# Side-chain replacements in a minibinder against an archaeal Roadblock/LAMTOR2 protein

An aspartate in a loop beside a largely nonpolar helical face marked the site on the target, an archaeal Roadblock/LAMTOR2 domain-containing protein. The binder was a helical protein of 93 residues.

Target sequence: MTLVEMVRALRDATKAEAAAVINRDGAVVAADLPPSVSQETFSIMCAAILGAGMTASTELRHAAPHRVVLESEDATVLILEVGRRAMLVLVVPPERHSAELDAIVARFVQAAARELD

Starting binder sequence: SDVGVDQIKVGIRSAKLNIRLAKNGEASKAKLKKGLAFLKFIFKLRTKLYKRRAKEMDKGDPEEVAIVAEMKALLKELKALIKELAKLIKKTP

Predicted structure:
Amino acid sequence: MTLVEMVRALRDATKAEAAAVINRDGAVVAADLPPSVSQETFSIMCAAILGAGMTASTELRHAAPHRVVLESEDATVLILEVGRRAMLVLVVPPERHSAELDAIVARFVQAAARELD
Amino acid sequence: SDVGVDQIKVGIRSAKLNIRLAKNGEASKAKLKKGLAFLKFIFKLRTKLYKRRAKEMDKGDPEEVAIVAEMKALLKELKALIKELAKLIKKTP
């Protein structure tokens, strides 16, 4: 199964609004996004968010974050490390962020990390 | 992967996107100015962090030396792209 197919399957399984695997330098590896979303702008900004979180953690002399969560009134955005070089971005309605979702996402992150390594 | 190197590359990717949008007439002057402000912030921050790292690096560690050299080269490229974008914005109606 290709990484593109894996991202599509993840989006379907989680009923996510958007799903993407992005390199930490902002390059898109695989994405399944609404047509209204600029893929290039979205990926660049998600990479910037993760890098800002990593930089803030470094200033505190803490380990890099395993994930960054953006919580708004109408969406939860999960940004999670995938392997050494990438991240998963998943956008769901806030009520869908549950332990069950986290388990699905964790399995995806492990599988995607193997595909990228 | 190195967060400093990766984040300068994010900046370069963003700068190239904004330049393309400006050349193609696909973004308003206001949107391009916001993009420029973000890039200037990133450049200022990553330049400061680069200088700290260059001062503190273990000069006997070839991996650290290579990372700092790459950051320097990427910051030079980002600076040039920021200057190019600023010129294009002035020409945008």

All structures were computed, and the effect of each change was judged from the modelled interface, not measured. The binder's first helix ran from that aspartate, target D25, across target I44 toward target E40, with its second helix alongside. Each trial altered the parent sequence, meaning the best binder up to that point.

## 1. L21Y+A73K

Neither L21, in the binder's first helix, nor A73, in its third, had a steady contact with the target. The pair was predicted to be tolerated, with no clear gain, and was not retained. Y21 only grazed target S38 and T41, and K73 made no lasting contact.

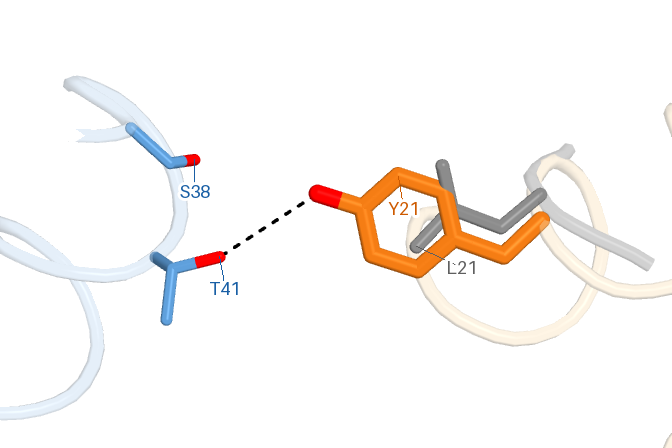
L21Y near target S38 and T41, with the old side chain gray, the new one orange and target residues blue. These views use one predicted model apiece and draw its polar contacts as dashes; the text follows the consensus of the predictions, so the two can differ.

## 2. R46L+T92M

Binder R46, in the second helix, hydrogen-bonded to target T55, while T92, in the terminal loop, had no partner. Predicted binding was weaker, and the parent sequence stood. Neither new residue engaged the target. A leucine side chain cannot hydrogen-bond, so losing the link to T55 was the likelier cause.

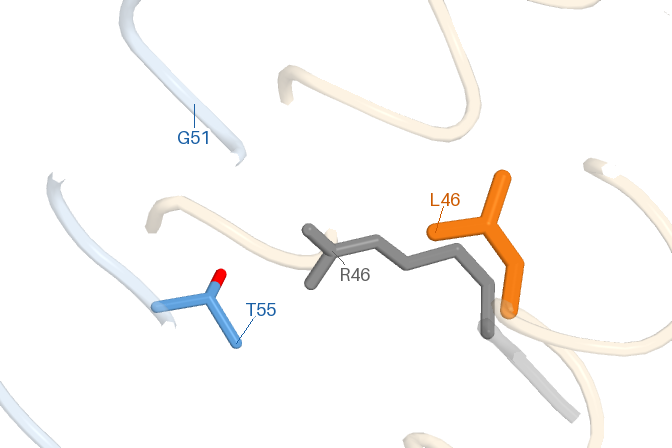
R46L with target G51 and T55.

## 3. L17Y+L21Y

Binder L17 rested against target E40, while L21, one turn along the first helix, was unengaged. These replacements were predicted to be advantageous and entered the parent sequence.

Y17 lay against both E40 and I44 of the target, and Y21 hydrogen-bonded to E40. Binder V10 and F38 also gained contact with I44. Tyrosine probably suited this boundary because its ring can cover nonpolar surface while its hydroxyl can meet a carboxylate. Since L21Y had brought no gain in trial 1, Y17 may have helped to position Y21.

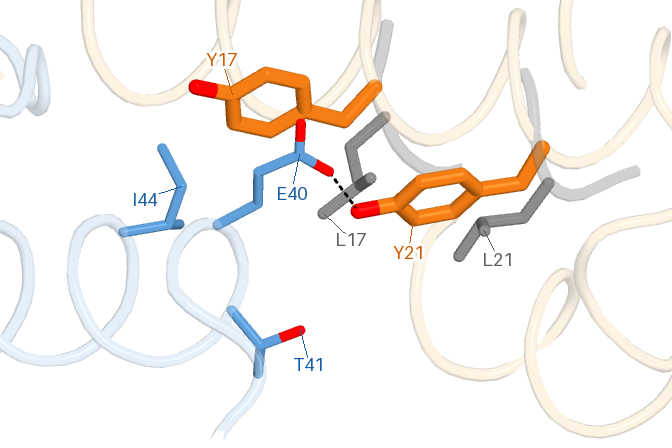
L17Y+L21Y with target E40, T41 and I44.

## 4. D6E+R20N+L49I

In the first helix, binder D6 lay against target R24, and R20 formed a salt bridge with target E40. L49, in the second helix, brushed target T55 and E59. The combination was predicted to be severely damaging and was dropped.

E6 still met R24 and I49 still brushed T55, but the short, neutral N20 had no partner. The missing salt bridge was the most plausible explanation, although it was not tested alone.

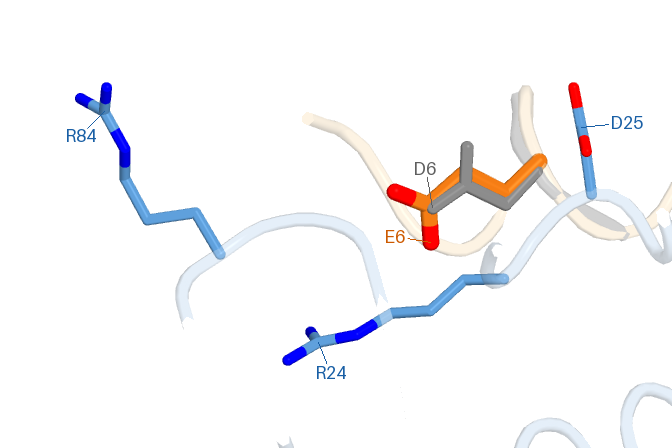
D6E with target R24, D25 and R84.

## 5. V5E+K44E+P62K

Binder V5, K44 and P62, one in each helix, had no steady target contacts. Predicted binding was stronger, and all three replacements were carried forward. The new residues also stayed clear of the target, so the contacts did not explain the gain, and no single replacement could be credited.

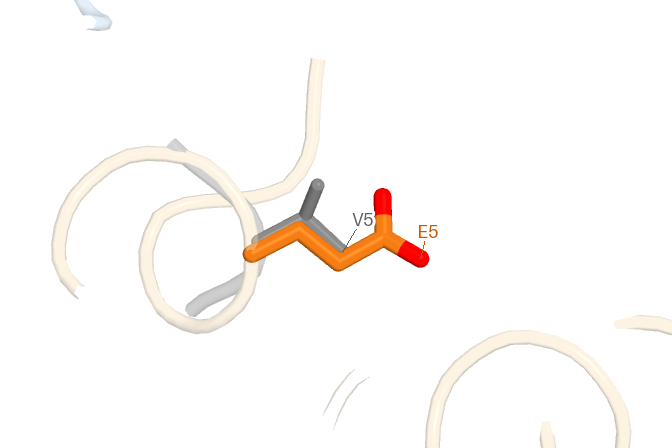
V5E, with no target residue close enough to be drawn.

## 6. V3T+Q7H+F38N

Binder V3 touched target M54, and Q7 hydrogen-bonded to the backbone of target A47 while lying over G51. From the second helix, binder F38 covered target I44, M45 and A48. Predicted binding fell sharply, leaving the parent sequence unchanged.

T3 kept the M54 contact, and binder V10 gained one with A47. However, H7 only skimmed target A48, G51, A52 and T55, and N38 disengaged. Losing the backbone hydrogen bond, the aromatic cover or both could have accounted for the decline.

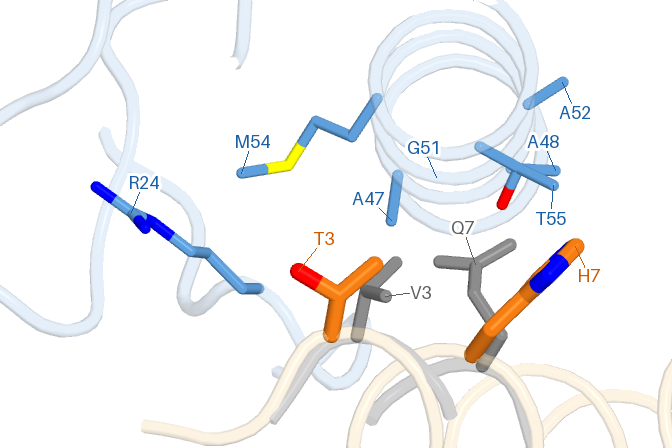
Q7H+V3T with target residues including A47, G51 and M54.

## 7. K33E

Binder K33, in the second helix, made no persistent contact with the target. Reversing its charge was predicted to be tolerated, without a benefit that would displace the parent sequence. E33 was equally detached, consistent with a position outside the interface.

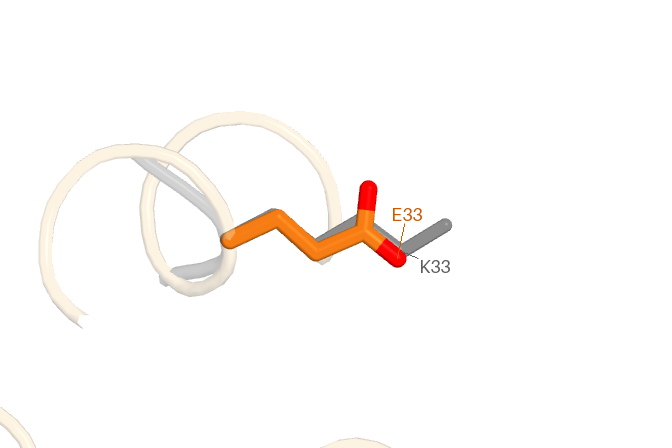
K33E, with no target residue near enough to appear.

## 8. Q7E

Binder Q7 lay across target G51 and hydrogen-bonded to the backbone of target A47. This single replacement was predicted to be highly damaging and was discarded.

E7 still touched G51, but the A47 bond disappeared, the binder shifted, and binder S1 lost its hydrogen bond to the backbone of target R84. Glutamate resembles glutamine in shape but, when charged, cannot donate a hydrogen bond to a backbone carbonyl. The position therefore appeared to need a neutral, accurately placed donor.

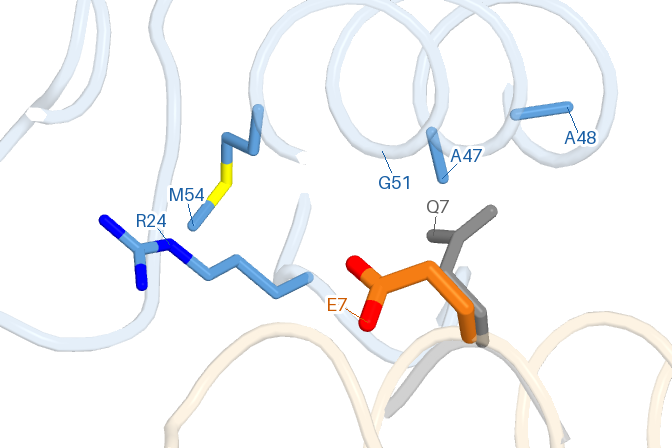
Q7E with target residues including A47, A48 and G51.

## 9. Q7M+R13D

Binder Q7 supplied the bond to target A47. R13, in the same helix, formed a salt bridge with target D25, hydrogen-bonded to its backbone, and lay against target G26, A27 and I44. Predicted binding was far weaker, and neither replacement was kept.

The model could not place the binder reliably, so new contacts could not be assigned. Methionine lacks glutamine's donor group, and aspartate would bring a negative charge toward D25; either might have disrupted the complex.

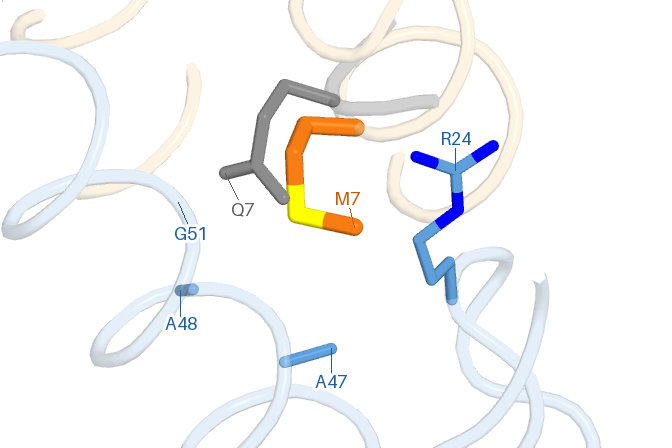
Q7M with target R24, A47, A48 and G51.

## 10. V3A+R20K

Binder V3 sat against target M54, and R20 paired with target E40. The two replacements were predicted to be very damaging and were rejected.

A3 scarcely reached M54, and K20 held no steady contact despite its positive charge. Binder Y21 lost its bond to E40, and V10 and F38 lost target I44, although D6 gained target D25. Shorter side chains near both ends of the first helix may have loosened its seating, but their effects could not be separated.

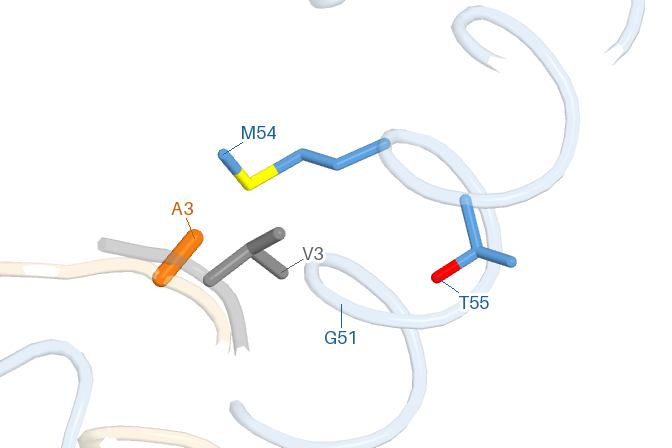
V3A with target G51, M54 and T55.

## 11. S14V

The small binder residue S14, midway along the first helix, sat against target I44. With valine there, predicted binding was much weaker, and serine was retained.

V14 made only glancing contact with target I44 and M45. Binder V10 lost I44 and F38 lost both I44 and A48, while D6 gained target D25. Although valine is more hydrophobic, its branched side chain probably crowded a close approach and displaced the neighbouring contacts.

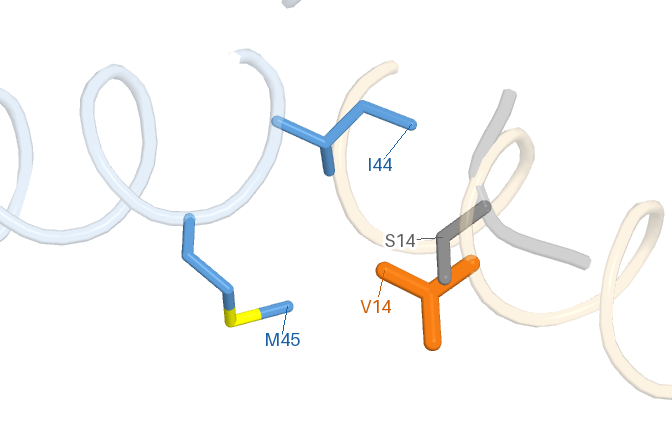
S14V with target I44 and M45.

## 12. S1E+R13K+S14A

Binder S1, at the N-terminus, hydrogen-bonded to the backbone of target R84. R13 bridged the target's D25 loop and I44, which S14 also touched. The set was predicted to be strongly damaging and was not adopted.

E1 lay against target R85 without the R84 bond. K13 preserved the D25 salt bridge and the loop packing but lost the backbone bond and I44. A14 still touched I44, and binder D6 gained D25. The lost backbone bonds were plausible causes, suggesting that charge alone did not reproduce arginine's role.

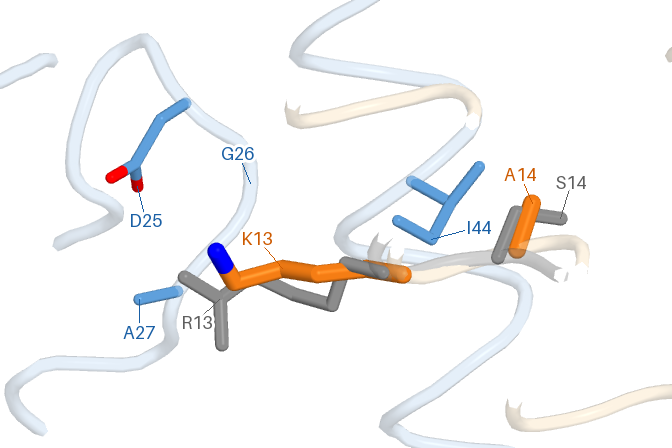
R13K+S14A with target D25, G26, A27 and I44.

## 13. S1T+F38I

Binder S1 bonded to the target R84 backbone, and F38 spanned target I44, M45 and A48. Predicted binding was weaker, so the parent sequence remained.

T1 kept the bond and added contact with target R85, whereas I38 no longer engaged the target. Isoleucine probably lacked the reach and breadth of the phenyl ring, making F38I the likelier source of the loss.

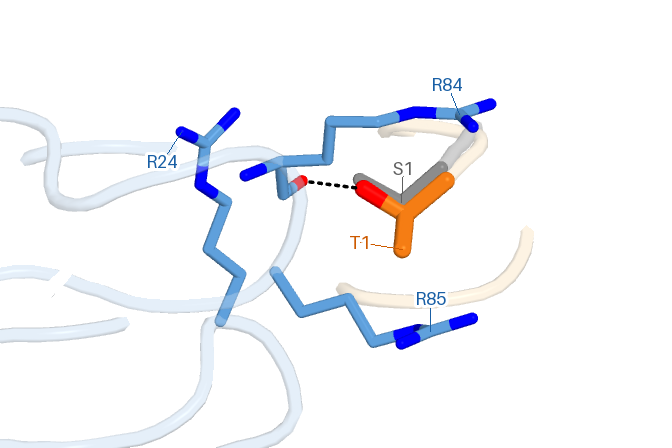
S1T with target R24, R84 and R85.

## 14. I42K

Binder I42, a turn beyond F38 in the second helix, had no steady target contact. Lysine here was predicted to be advantageous and joined the parent sequence. K42 just brushed target A48 and formed no salt bridge, so the contacts offered little explanation for the improvement.

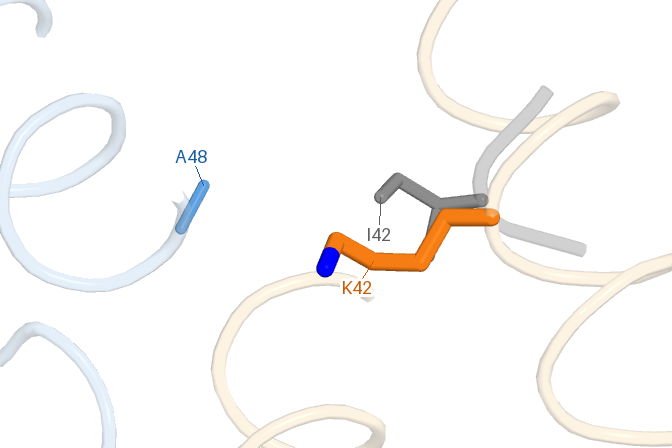
I42K with target A48.

## 15. Q7E+R13K+S14T

Binder Q7 bonded to target A47, R13 held the target's D25 loop, and S14 abutted target I44. Predicted binding dropped steeply, and the set was abandoned.

No dependable binding arrangement emerged. Q7E alone had been very damaging in the prediction for trial 8. Lysine's incomplete mimicry of arginine and threonine's valine-like branching may have added to that effect.

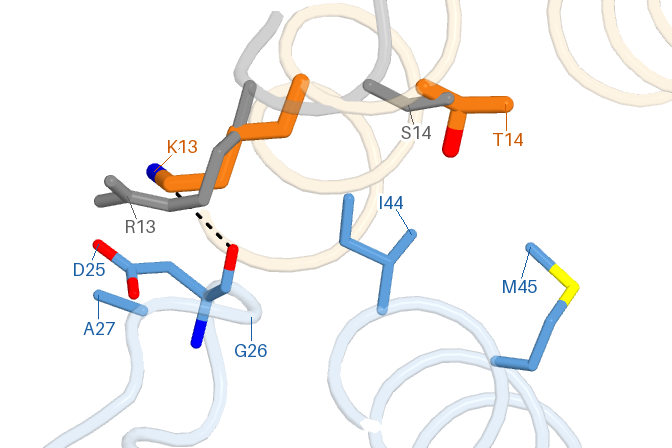
R13K+S14T with target residues including D25, I44 and M45.

## 16. Y17L

Binder Y17 covered target E40 and I44. Restoring the original leucine was predicted to be damaging, and the tyrosine stayed.

L17 touched only E40, while binder Y21 lost its hydrogen bond to E40 and F38 lost I44. This reversal isolated a contribution from Y17 and suggested that its ring supported neighbouring interactions as well as its own.

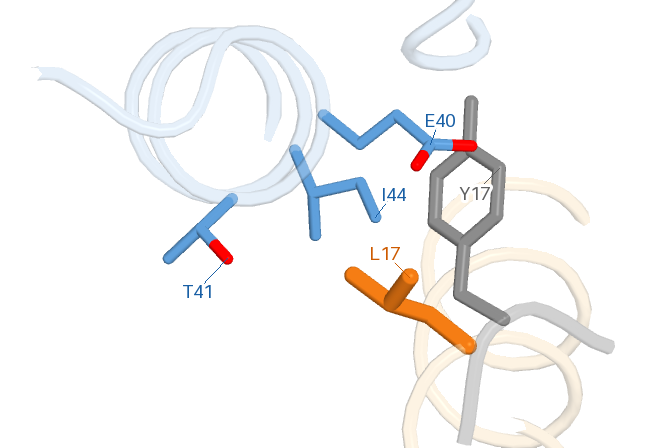
Y17L with target E40, T41 and I44.

## 17. S1D+R13I+R52Y

Binder S1 bonded to the target R84 backbone, R13 gripped the target's D25 loop, and R52, in the second helix, formed a salt bridge with target E59. Far weaker predicted binding kept these replacements out of the parent sequence.

The binder's placement was too uncertain to assign contacts. Neither isoleucine nor tyrosine could sustain the arginines' salt bridges, a likely cause, though none of the three replacements was tested separately.

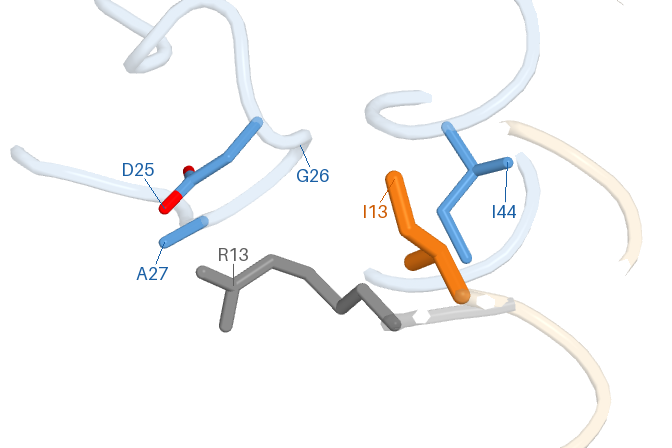
R13I with target D25, G26, A27 and I44.

## Final design and site requirements

The best design came from trial 14 and carried V5E+L17Y+L21Y+I42K+K44E+P62K. Its interface was modelled with confidence, and its predicted binding was far stronger than that of the starting binder.

Final binder sequence: SDVGEDQIKVGIRSAKYNIRYAKNGEASKAKLKKGLAFLKFKFELRTKLYKRRAKEMDKGDKEEVAIVAEMKALLKELKALIKELAKLIKKTP

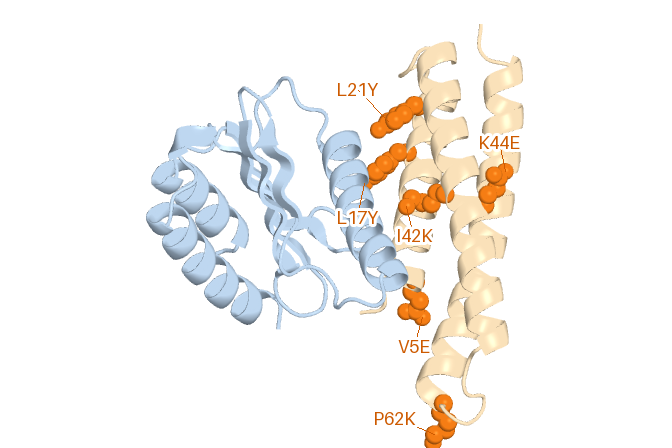
The final complex, with the target pale blue, the binder pale orange and side chains that differ from the start as orange spheres.

The predictions favored a first helix with glutamine at position 7 to bond to the target A47 backbone, a small residue at 14 against target I44, and tyrosine at 17 over target E40 and I44. Single replacements supported each of these choices.

Evidence from combined replacements also favored binder R13 at the target's D25 loop, R20 and Y21 at target E40, F38 over target I44, M45 and A48, and R46 at target T55. Binder S1, V3 and R52 made peripheral contacts of less certain value. K42 and the group E5, E44 and K62 improved predicted binding for unclear reasons.

The predictions argued against an acid at binder position 7, branched bulk at 14, and smaller side chains in place of the aromatic rings at 17 and 38. Every variant that replaced R13 or R20 also had much weaker predicted binding, even when lysine preserved the charge.